# Engineering an antibody Fv against a phage head closure protein

The target was a phage head closure protein from Clostridium. Its binding site spread across a patch of strands, a nearby helix and loops, mixing charged side chains with exposed hydrophobic ones. Everything said here about structures and binding outcomes was computed, not measured.

Target sequence: MTNRFKIKSSDLKQIISIERLSSNRNDDGILVERYNEILNVRARVVNIDGNESNNNQVIQNKVKIEFYIRFNPLVEIKDSDRINFKNNYFNITYIDNLDNRNRWLKIKGVKIE

Starting antibody: VH: EVKLVESEGGLVQPGSSMKFSCTASGFDFDEYWMAWVRQVPGKGLEWVANINEDGSITDYLDSLKSRFIISRDNAKNILYLQMSSLKSEDTATYYCARETDLFLFDYWGQGTTLTVSS VL: DIVMTQSQKFMSTSVGDRVSVTCKASQNIRGSLAWYQQKPGQSPKALIYSASYRFSGVPDRFTGSGSGTDFTLTINNVQSEDLAYFCQQGREDTFTFGGGTKLEIK

The predicted pose of the binder on its target:
Amino acid sequence: MTNRFKIKSSDLKQIISIERLSSNRNDDGILVERYNEILNVRARVVNIDGNESNNNQVIQNKVKIEFYIRFNPLVEIKDSDRINFKNNYFNITYIDNLDNRNRWLKIKGVKIE
Amino acid sequence: EVKLVESEGGLVQPGSSMKFSCTASGFDFDEYWMAWVRQVPGKGLEWVANINEDGSITDYLDSLKSRFIISRDNAKNILYLQMSSLKSEDTATYYCARETDLFLFDYWGQGTTLTVSS
Amino acid sequence: DIVMTQSQKFMSTSVGDRVSVTCKASQNIRGSLAWYQQKPGQSPKALIYSASYRFSGVPDRFTGSGSGTDFTLTINNVQSEDLAYFCQQGREDTFTFGGGTKLEIK
């Protein structure tokens, strides 16, 4: 994949949080799981419009968003993490290190109802 | 090696203008947000302004935005801070800093001192 | 603006001690907190990002903890070069710093 899709820093106008599930035992020894913020970063946020159907029927109500952030060599983002954008939560479905250049990450998210 | 070197400071009178420059080396300057942070004697650190990679986005501490202008020259690897209508409370050591996507500053210059007094 | 408060400006300690530097945010910043070290005559150096993650090359004697509004930097085995510590938030595309905590080493 070449540089056909060009990301500019001026496109990173939104702020998102990446959250990771962690487990702690409470005072009763019960395992309690909680998402904790691991990153708070600038992002480009692109709605993915238009659900195409090869069978002429589209039944898609889920919000799909592409998030573009700068690659961070200090923190590896995982598929099991989630994104918080304007108090809406998104499951990560795909993470792409564009052209494997360690410059930009594209993260596809689906809104959690 | 990342280096940030601020221009020489000075002593000026209230109402004066002054411009600091910061020469960057050892990294791809045009790939980073840059910032100015100042340290008032006896007080903590105060963020002044930042600027994105190509200069299209700038932000300022609200109290300073009418008097301070941040800019950059990516051909020369220089960050600037233009300061006007200077007041005694602008007396501080000013640091050039490189901003990360984690909203923090990973490299700082040695600092340059501005003194504003009558 | 989010105000960052470091209630102790000075702490007396000795080489080899364990000390805890505290920082309180005026509103919930979740984990968006950095810690800096500043030696006399030098600029700040970044130690901790996202409340608890050390920058590469930072010794493991520095440990960050906390979330929300209450944060702590724990310094084990204090050394003669450990002088001043500042917290900083950057959650809402603005940056505010604590007033700093200076260690007075005996």
């Amino acid at each position: 994949m070449t540089n056909r899709f060009k990301i500019k820093s001026s496109d990173l106008k939104q702020i998102i949080s990446i959250e990771r599930l962690s487990s702690n035992r409470n005072d009763d020894g019960i395992l309690v799981e909680r998402y904790n913020e691991i990153l708070n970063v600038r992002a480009r946020v692109v709605n993915i419009d238009g659900n195409e159907s090869n069978n002429n029927q589209v039944i898609q109500n889920k919000v799909k968003i592409e998030f573009y952030i700068r690659f961070n060599p200090l923190v590896e983002i995982k598929d099991s993490d989630r994104i918080n954008f304007k108090n809406n939560y998104f499951n990560i479905t795909y993470i792409d290190n564009l052209d494997n250049r360690n410059r930009w990450l594209k993260i596809k998210g689906v809104k959690i109802e | 090696e990342v280096k940030l070197v601020e221009s020489e400071g000075g002593l000026v009178q209230p109402g004066s203008s002054m411009k600091f420059s910061c020469t960057a080396s050892g990294f791809d300057f045009d790939e980073y947000w840059m910032a100015w942070v100042r340290q008032v004697p006896g007080k903590g650190l105060e963020w002044v302004a930042n600027i994105n990679e190509d200069g299209s986005i700038t932000d300022y501490l609200d109290s300073l935005k009418s008097r301070f202008i941040i800019s950059r020259d990516n051909a020369k690897n220089i960050l600037y801070l233009q300061m006007s209508s200077l007041k005694s409370e602008d007396t501080a050591t000013y640091y050039c800093a490189r901003e990360t996507d984690l909203f923090l500053f990973d490299y700082w210059g040695q600092g340059t001192t501005l003194t504003v007094s009558s | 603006d989010i105000v960052m408060t470091q209630s102790q400006k000075f702490m007396s300690t000795s080489v080899g001690d364990r000390v805890s530097v505290t920082c309180k945010a005026s509103q919930n910043i979740r984990g968006s907190l950095a810690w800096y070290q500043q030696k006399p005559g030098q600029s700040p150096k970044a130690l901790i990002y996202s409340a608890s993650y050390r920058f590469s090359g930072v010794p493991d004697r520095f440990t960050g903890s906390g979330s929300g509004t209450d944060f702590t930097l724990t310094i084990n085995n204090v050394q003669s070069e450990d002088l001043a510590y500042f917290c900083q938030q950057g959650r809402e595309d603005t940056f505010t710093f604590g007033g700093g905590t200076k260690l007075e080493i005996k």

Residues were numbered sequentially along each chain. At the start, heavy-chain Phe103 rested against target Ile15, Asn40, Val41 and Arg42. Acidic heavy-chain residues paired with target Arg42 and Arg70, while light-chain arginines engaged target Glu37.

## Design 1

Replacing heavy-chain aspartate 30 with glutamate, light-chain arginine 30 with glycine and light-chain glycine 31 with threonine enhanced predicted affinity. Light-chain Arg30's salt bridges to target Glu19 and Glu37 disappeared, but Thr31 packed against Glu37 and hydrogen-bonded to it through both backbone and side chain. Heavy-chain Glu30 made no lasting contact, while heavy-chain Thr100 and Asp101 gained backbone hydrogen bonds to target Arg42. Thr31 was a plausible contributor, though its effect was not isolated. All three replacements were carried forward as the running best.

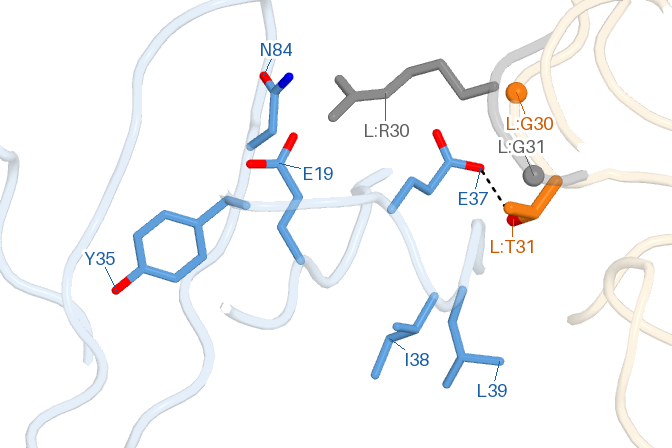
Light-chain arginine 30 to glycine and glycine 31 to threonine near target Glu19, Glu37 and Ile38, with old side chains gray, new ones orange and target residues blue. Only one of the repeated predictions is pictured each time, with dashes for its possible hydrogen bonds; a bond that most other predictions lack is treated as absent in the text.

## Design 2

The variant combining heavy-chain asparagine 50 to leucine, heavy-chain phenylalanine 103 to proline and light-chain glycine 30 to arginine seemed, in the prediction, to bind far less strongly than the running best. No reliable complex emerged. Asn50 had made no steady contact, whereas Phe103 had covered the target's strands. Proline removed that ring and may have distorted the loop, but the other replacements could also have been responsible.

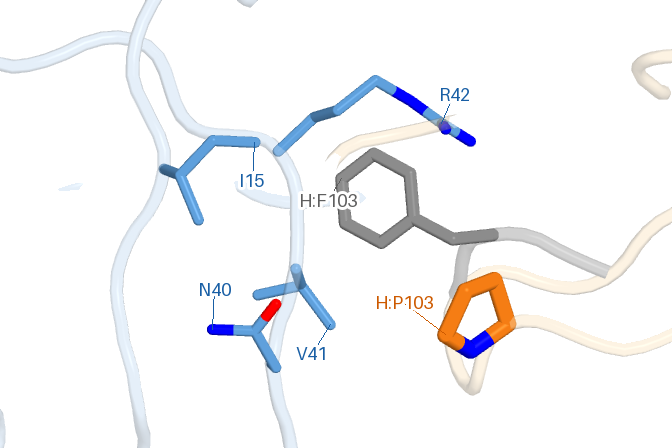
Heavy-chain phenylalanine 103 to proline, with target Ile15, Asn40, Val41 and Arg42.

## Design 3

Changing heavy-chain tryptophan 33 to aspartate, asparagine 50 to tryptophan and glutamate 99 to tryptophan seemed to hurt predicted binding badly. The antibody could not be placed with confidence. Trp33 had packed against target Arg42 and Glu99 had balanced its charge, so losing both partners was a likely cost.

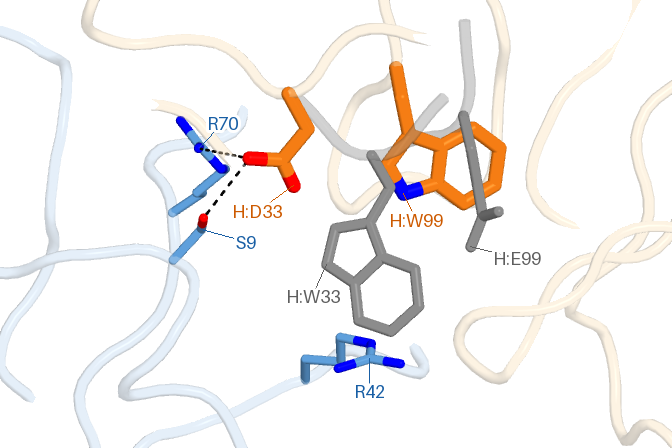
Heavy-chain tryptophan 33 to aspartate and glutamate 99 to tryptophan, with target Ser9, Arg42 and Arg70.

## Design 4

Per the model, heavy-chain aspartate 54 to glutamate with light-chain arginine 91 to lysine probably impaired recognition of the target. The longer Glu54 formed hydrogen bonds to target Ser9 and Ser10. Lys91 kept the salt bridge to target Glu37 but exchanged packing on Asn40 for a backbone hydrogen bond. Elsewhere, salt bridges were both gained and lost. These mixed changes did not clearly explain the decline.

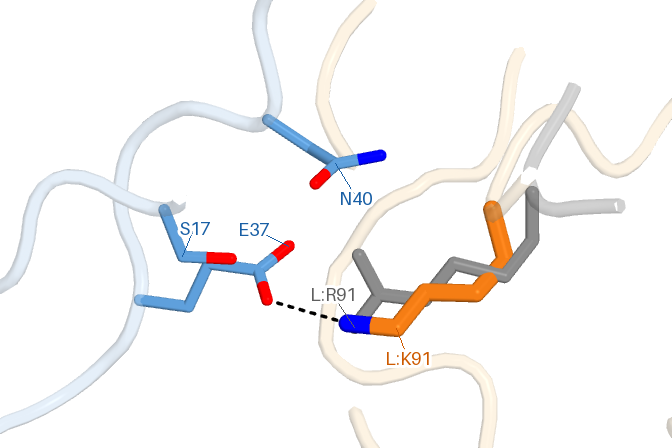
Light-chain arginine 91 to lysine, with target Ser17, Glu37 and Asn40.

## Design 5

Heavy-chain glutamate 53 to arginine, placed in the running best, seemed inconsequential for predicted binding. Arg53 gained a hydrogen bond to the backbone of target Ser9, but put a positive charge beside target Arg70, where glutamate had formed a salt bridge. Gain and penalty may have cancelled, and the replacement was not kept.

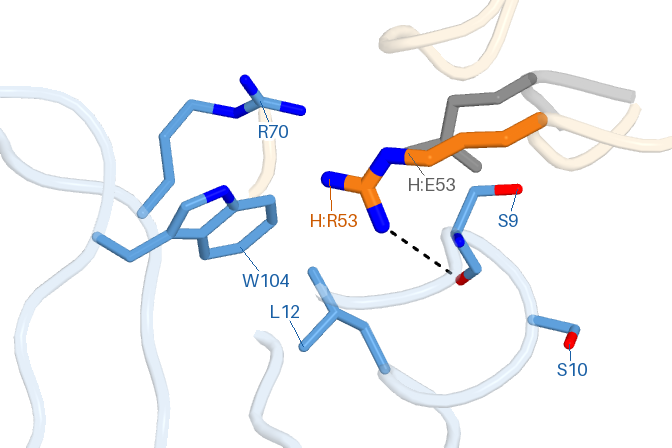
Heavy-chain glutamate 53 to arginine, with target Ser9, Ser10 and Arg70.

## Design 6

Heavy-chain leucine 102 to threonine with light-chain threonine 31 to histidine was expected to weaken binding. The modelled arrangement was uncertain. Leu102 had offered target Val41 a hydrophobic surface, which threonine would reduce, and the bulkier histidine may have been unable to reproduce Thr31's hydrogen bonds to target Glu37.

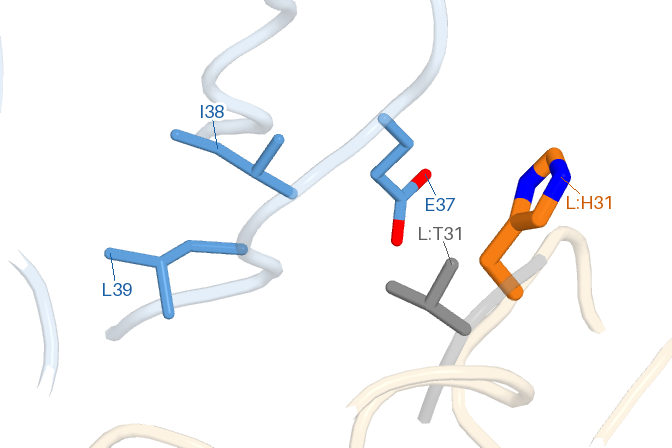
Light-chain threonine 31 to histidine, with target Glu37, Ile38 and Leu39.

## Design 7

The light-chain glycine 30 to serine replacement greatly reduced predicted affinity, leaving no dependable complex. Gly30 had only grazed target Glu37, so lost contacts did not explain the result. Glycine can adopt backbone angles unfavorable to other residues, and that freedom may have helped position the neighboring Thr31.

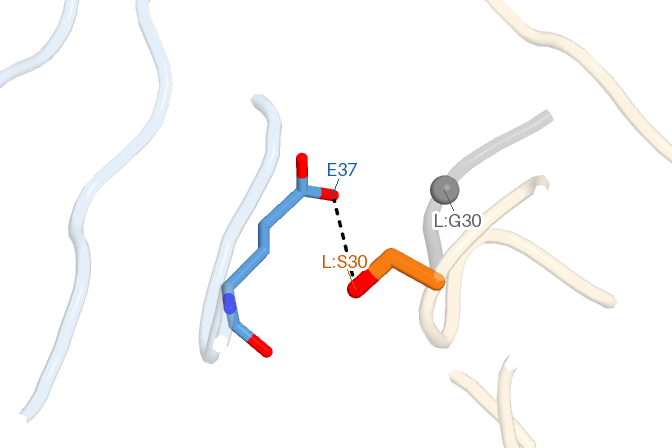
Light-chain glycine 30 to serine, with target Glu37.

## Design 8

The variant carrying heavy-chain glutamate 99 to tryptophan, light-chain threonine 31 to histidine and light-chain tyrosine 53 to leucine seemed, as modelled, to bind far less strongly than the running best. Its position on the target was unresolved. The old residues had supplied a salt bridge to target Arg42, hydrogen bonds to Glu37 and packing on Val75, respectively, and any of these losses could have mattered. Design 1 remained the running best.

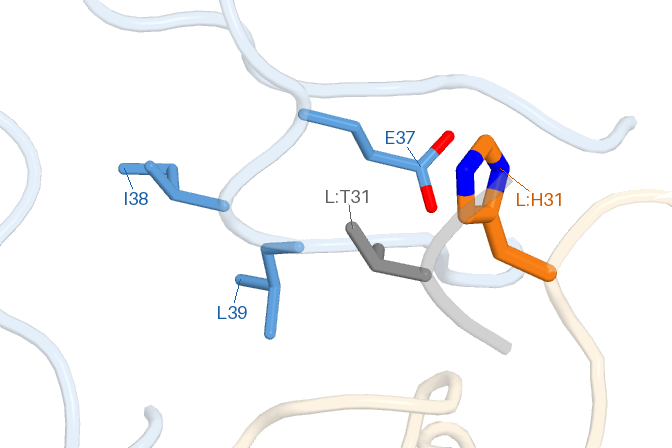
Light-chain threonine 31 to histidine, with target Glu37, Ile38 and Leu39.

## Design 9

Heavy-chain glutamate 53 to glutamine seemed to help predicted binding greatly. Gln53 gave up the salt bridge to target Arg70, hydrogen-bonded to the backbone of Ser9 and packed against Ser10. Heavy-chain Glu31 also settled against Ser9, although it and heavy-chain Asp101 lost salt bridges to target Arg70 and Arg42, respectively. Like arginine in Design 5, glutamine could donate a hydrogen bond, but it presumably did so without being repelled by Arg70. This design became the running best.

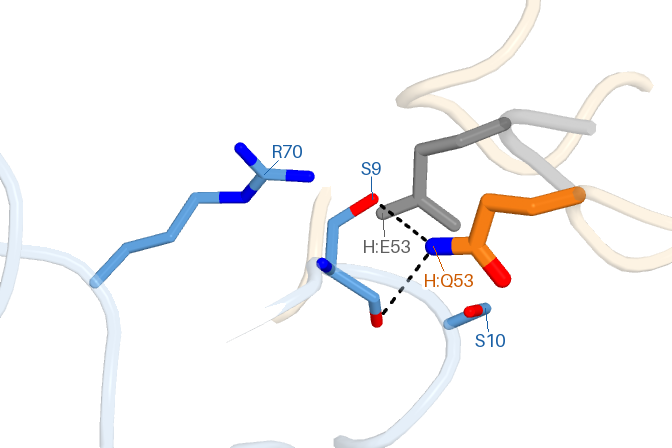
Heavy-chain glutamate 53 to glutamine, with target Ser9, Ser10 and Arg70.

## Design 10

Per the model, heavy-chain threonine 100 to serine with phenylalanine 103 to tyrosine probably impaired recognition severely. Ser100 retained the backbone hydrogen bond to target Arg42, and Tyr103 still lay against Ile15, Val41 and Arg42, losing only Asn40. So small a change in contacts did not account for so large a drop.

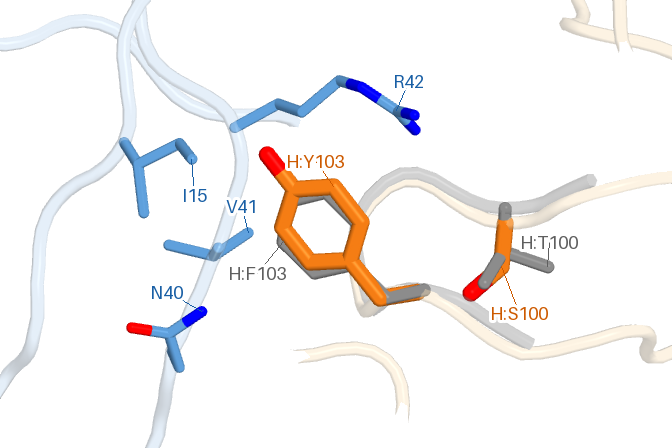
Heavy-chain phenylalanine 103 to tyrosine and threonine 100 to serine, with target Ile15, Asn40, Val41 and Arg42.

## Design 11

Heavy-chain tyrosine 32 to glycine, light-chain tyrosine 53 to arginine and light-chain arginine 91 to valine, placed together in the running best, seemed strongly unfavorable to predicted binding. No trustworthy binding mode was found. Tyr32 had only brushed target Arg70, but Tyr53 had covered Val75, and valine could not replace Arg91's salt bridge to Glu37.

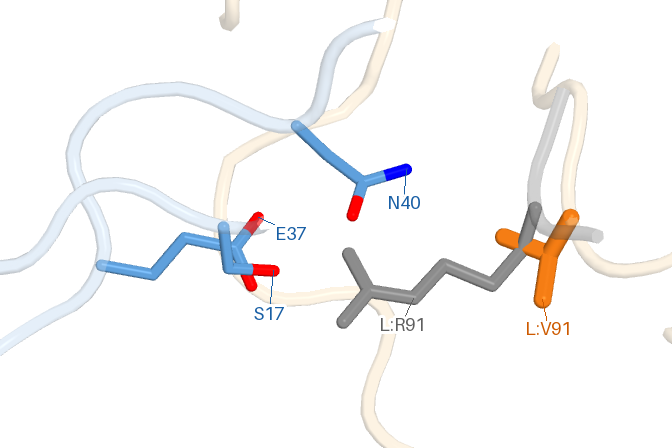
Light-chain arginine 91 to valine, with the variant laid onto the earlier design's pose beside target Ser17, Glu37 and Asn40.

## Design 12

Heavy-chain serine 56 to aspartate with light-chain isoleucine 29 to valine was expected to improve binding. Where Ser56 had made no lasting contact, Asp56 formed a salt bridge with target Lys13. Val29 lost isoleucine's marginal contact with target Glu37. The new charge pair was the more visible explanation, although neither replacement was tested alone. Both joined the running best.

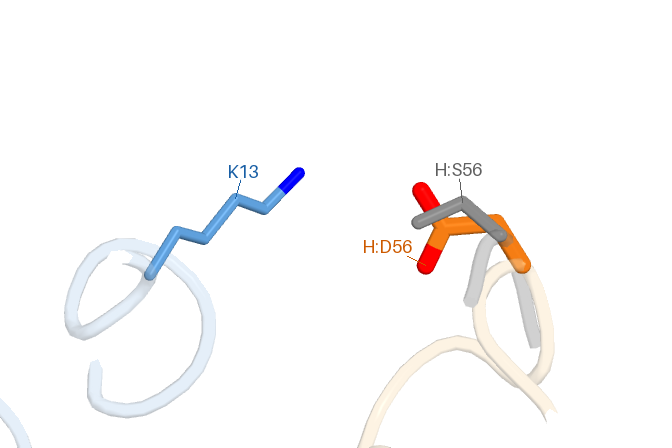
Heavy-chain serine 56 to aspartate, with target Lys13.

## Design 13

The combination of heavy-chain leucine 102 to tyrosine, heavy-chain phenylalanine 103 to arginine and light-chain glutamate 92 to glycine was about neutral for predicted affinity. Tyr102 kept contact with target Val41, adding packing on Leu39 and a hydrogen bond to Asn72. Arg103 still packed against target Ile15 and Arg42, but lost Asn40 and Val41 and brought like charges together. Light-chain position 92 had no steady contact either way, and light-chain Tyr49 lost its packing on target Leu74. Gains may have offset losses, and nothing was carried forward.

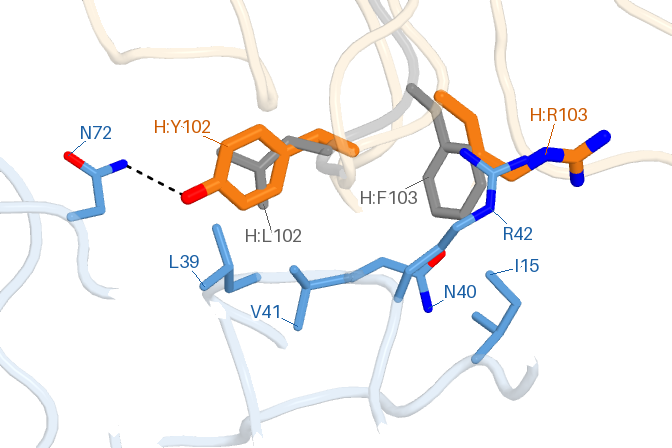
Heavy-chain phenylalanine 103 to arginine and leucine 102 to tyrosine, with target Ile15, Leu39, Val41, Arg42 and Asn72.

## Design 14

The variant with heavy-chain aspartate 54 to tyrosine and light-chain threonine 31 to leucine seemed, in the prediction, to bind far less strongly than the running best. It could not be reliably positioned. Asp54 had scarcely reached target Ser10, whereas Thr31 had hydrogen-bonded to Glu37 and packed against it and Ile38. Leucine lacked the hydroxyl, though tyrosine's bulk may also have interfered.

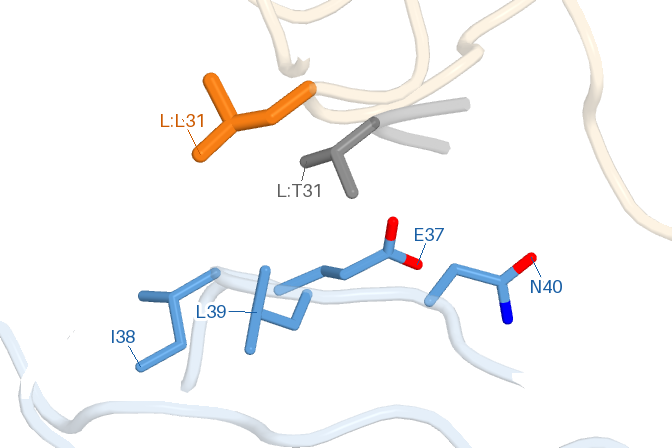
Light-chain threonine 31 to leucine, with target Glu37, Ile38, Leu39 and Asn40.

## Design 15

Heavy-chain glutamine 53 to glutamate, heavy-chain aspartate 54 to alanine and light-chain serine 56 to glycine together seemed to hurt predicted binding greatly. Glu53 still lay against target Ser9 and Ser10 but lost glutamine's hydrogen bonds to Ser9, in keeping with Design 9. The other replacements removed faint contacts with target Ser10 and Leu74, and light-chain Tyr53 no longer packed against target Leu39.

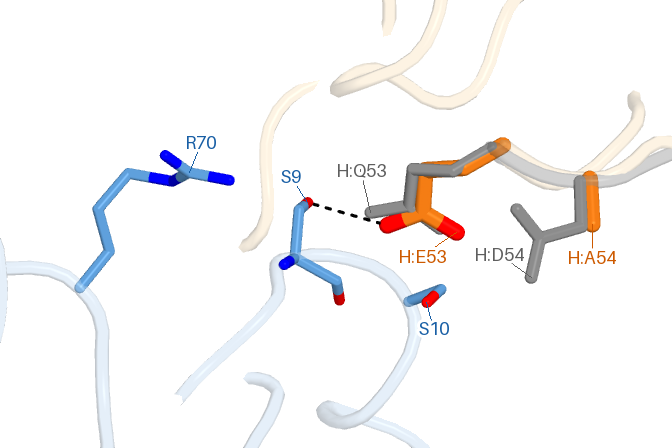
Heavy-chain glutamine 53 to glutamate and aspartate 54 to alanine, with target Ser9, Ser10 and Arg70.

## What the target wanted from a binder

Design 12 was the best overall and was predicted to bind far better than the start. It carried heavy-chain Glu30, Gln53 and Asp56, with light-chain Val29, Gly30 and Thr31.

Final antibody: VH: EVKLVESEGGLVQPGSSMKFSCTASGFDFEEYWMAWVRQVPGKGLEWVANINQDGDITDYLDSLKSRFIISRDNAKNILYLQMSSLKSEDTATYYCARETDLFLFDYWGQGTTLTVSS VL: DIVMTQSQKFMSTSVGDRVSVTCKASQNVGTSLAWYQQKPGQSPKALIYSASYRFSGVPDRFTGSGSGTDFTLTINNVQSEDLAYFCQQGREDTFTFGGGTKLEIK

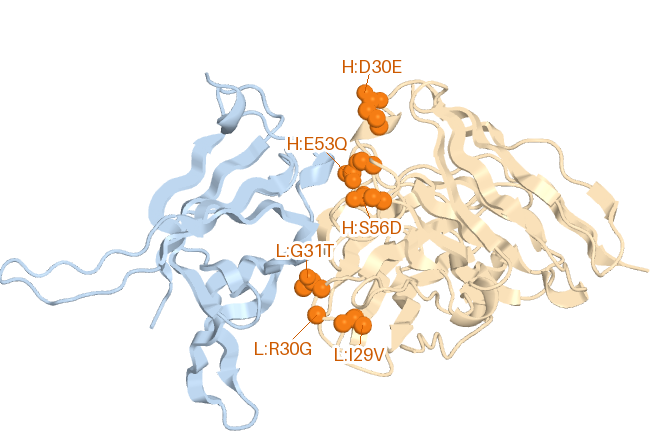
The whole final complex, with the target pale blue, the antibody pale orange and side chains that differ from the start as orange spheres.

On the heavy chain, the predictions favored a neutral hydrogen-bond donor at position 53, facing target Ser9, and probably an acid at 56, facing Lys13. The favored interface surrounded target Arg42 with aromatic Trp33, acidic Glu99 and the backbone of Thr100 and Asp101, while Asp101 also paired with target Arg70. Hydrophobic Leu102 and Phe103 covered the patch around target Val41 and Ile15, although a tyrosine and arginine pair was tolerated there.

On the light chain, the predictions favored glycine at 30, with a small hydroxyl-bearing residue at 31 and arginine at 91 to hold target Glu37. Tyrosines at 49 and 53 covered target Leu39, Leu74 and Val75.

The predictions argued most directly against serine at light-chain 30 and a charged residue in place of heavy-chain Gln53. On evidence from combined replacements only, they also disfavored bulky residues at light-chain 31, proline or tyrosine at heavy-chain 103, and removing the partners of target Arg42 or Glu37.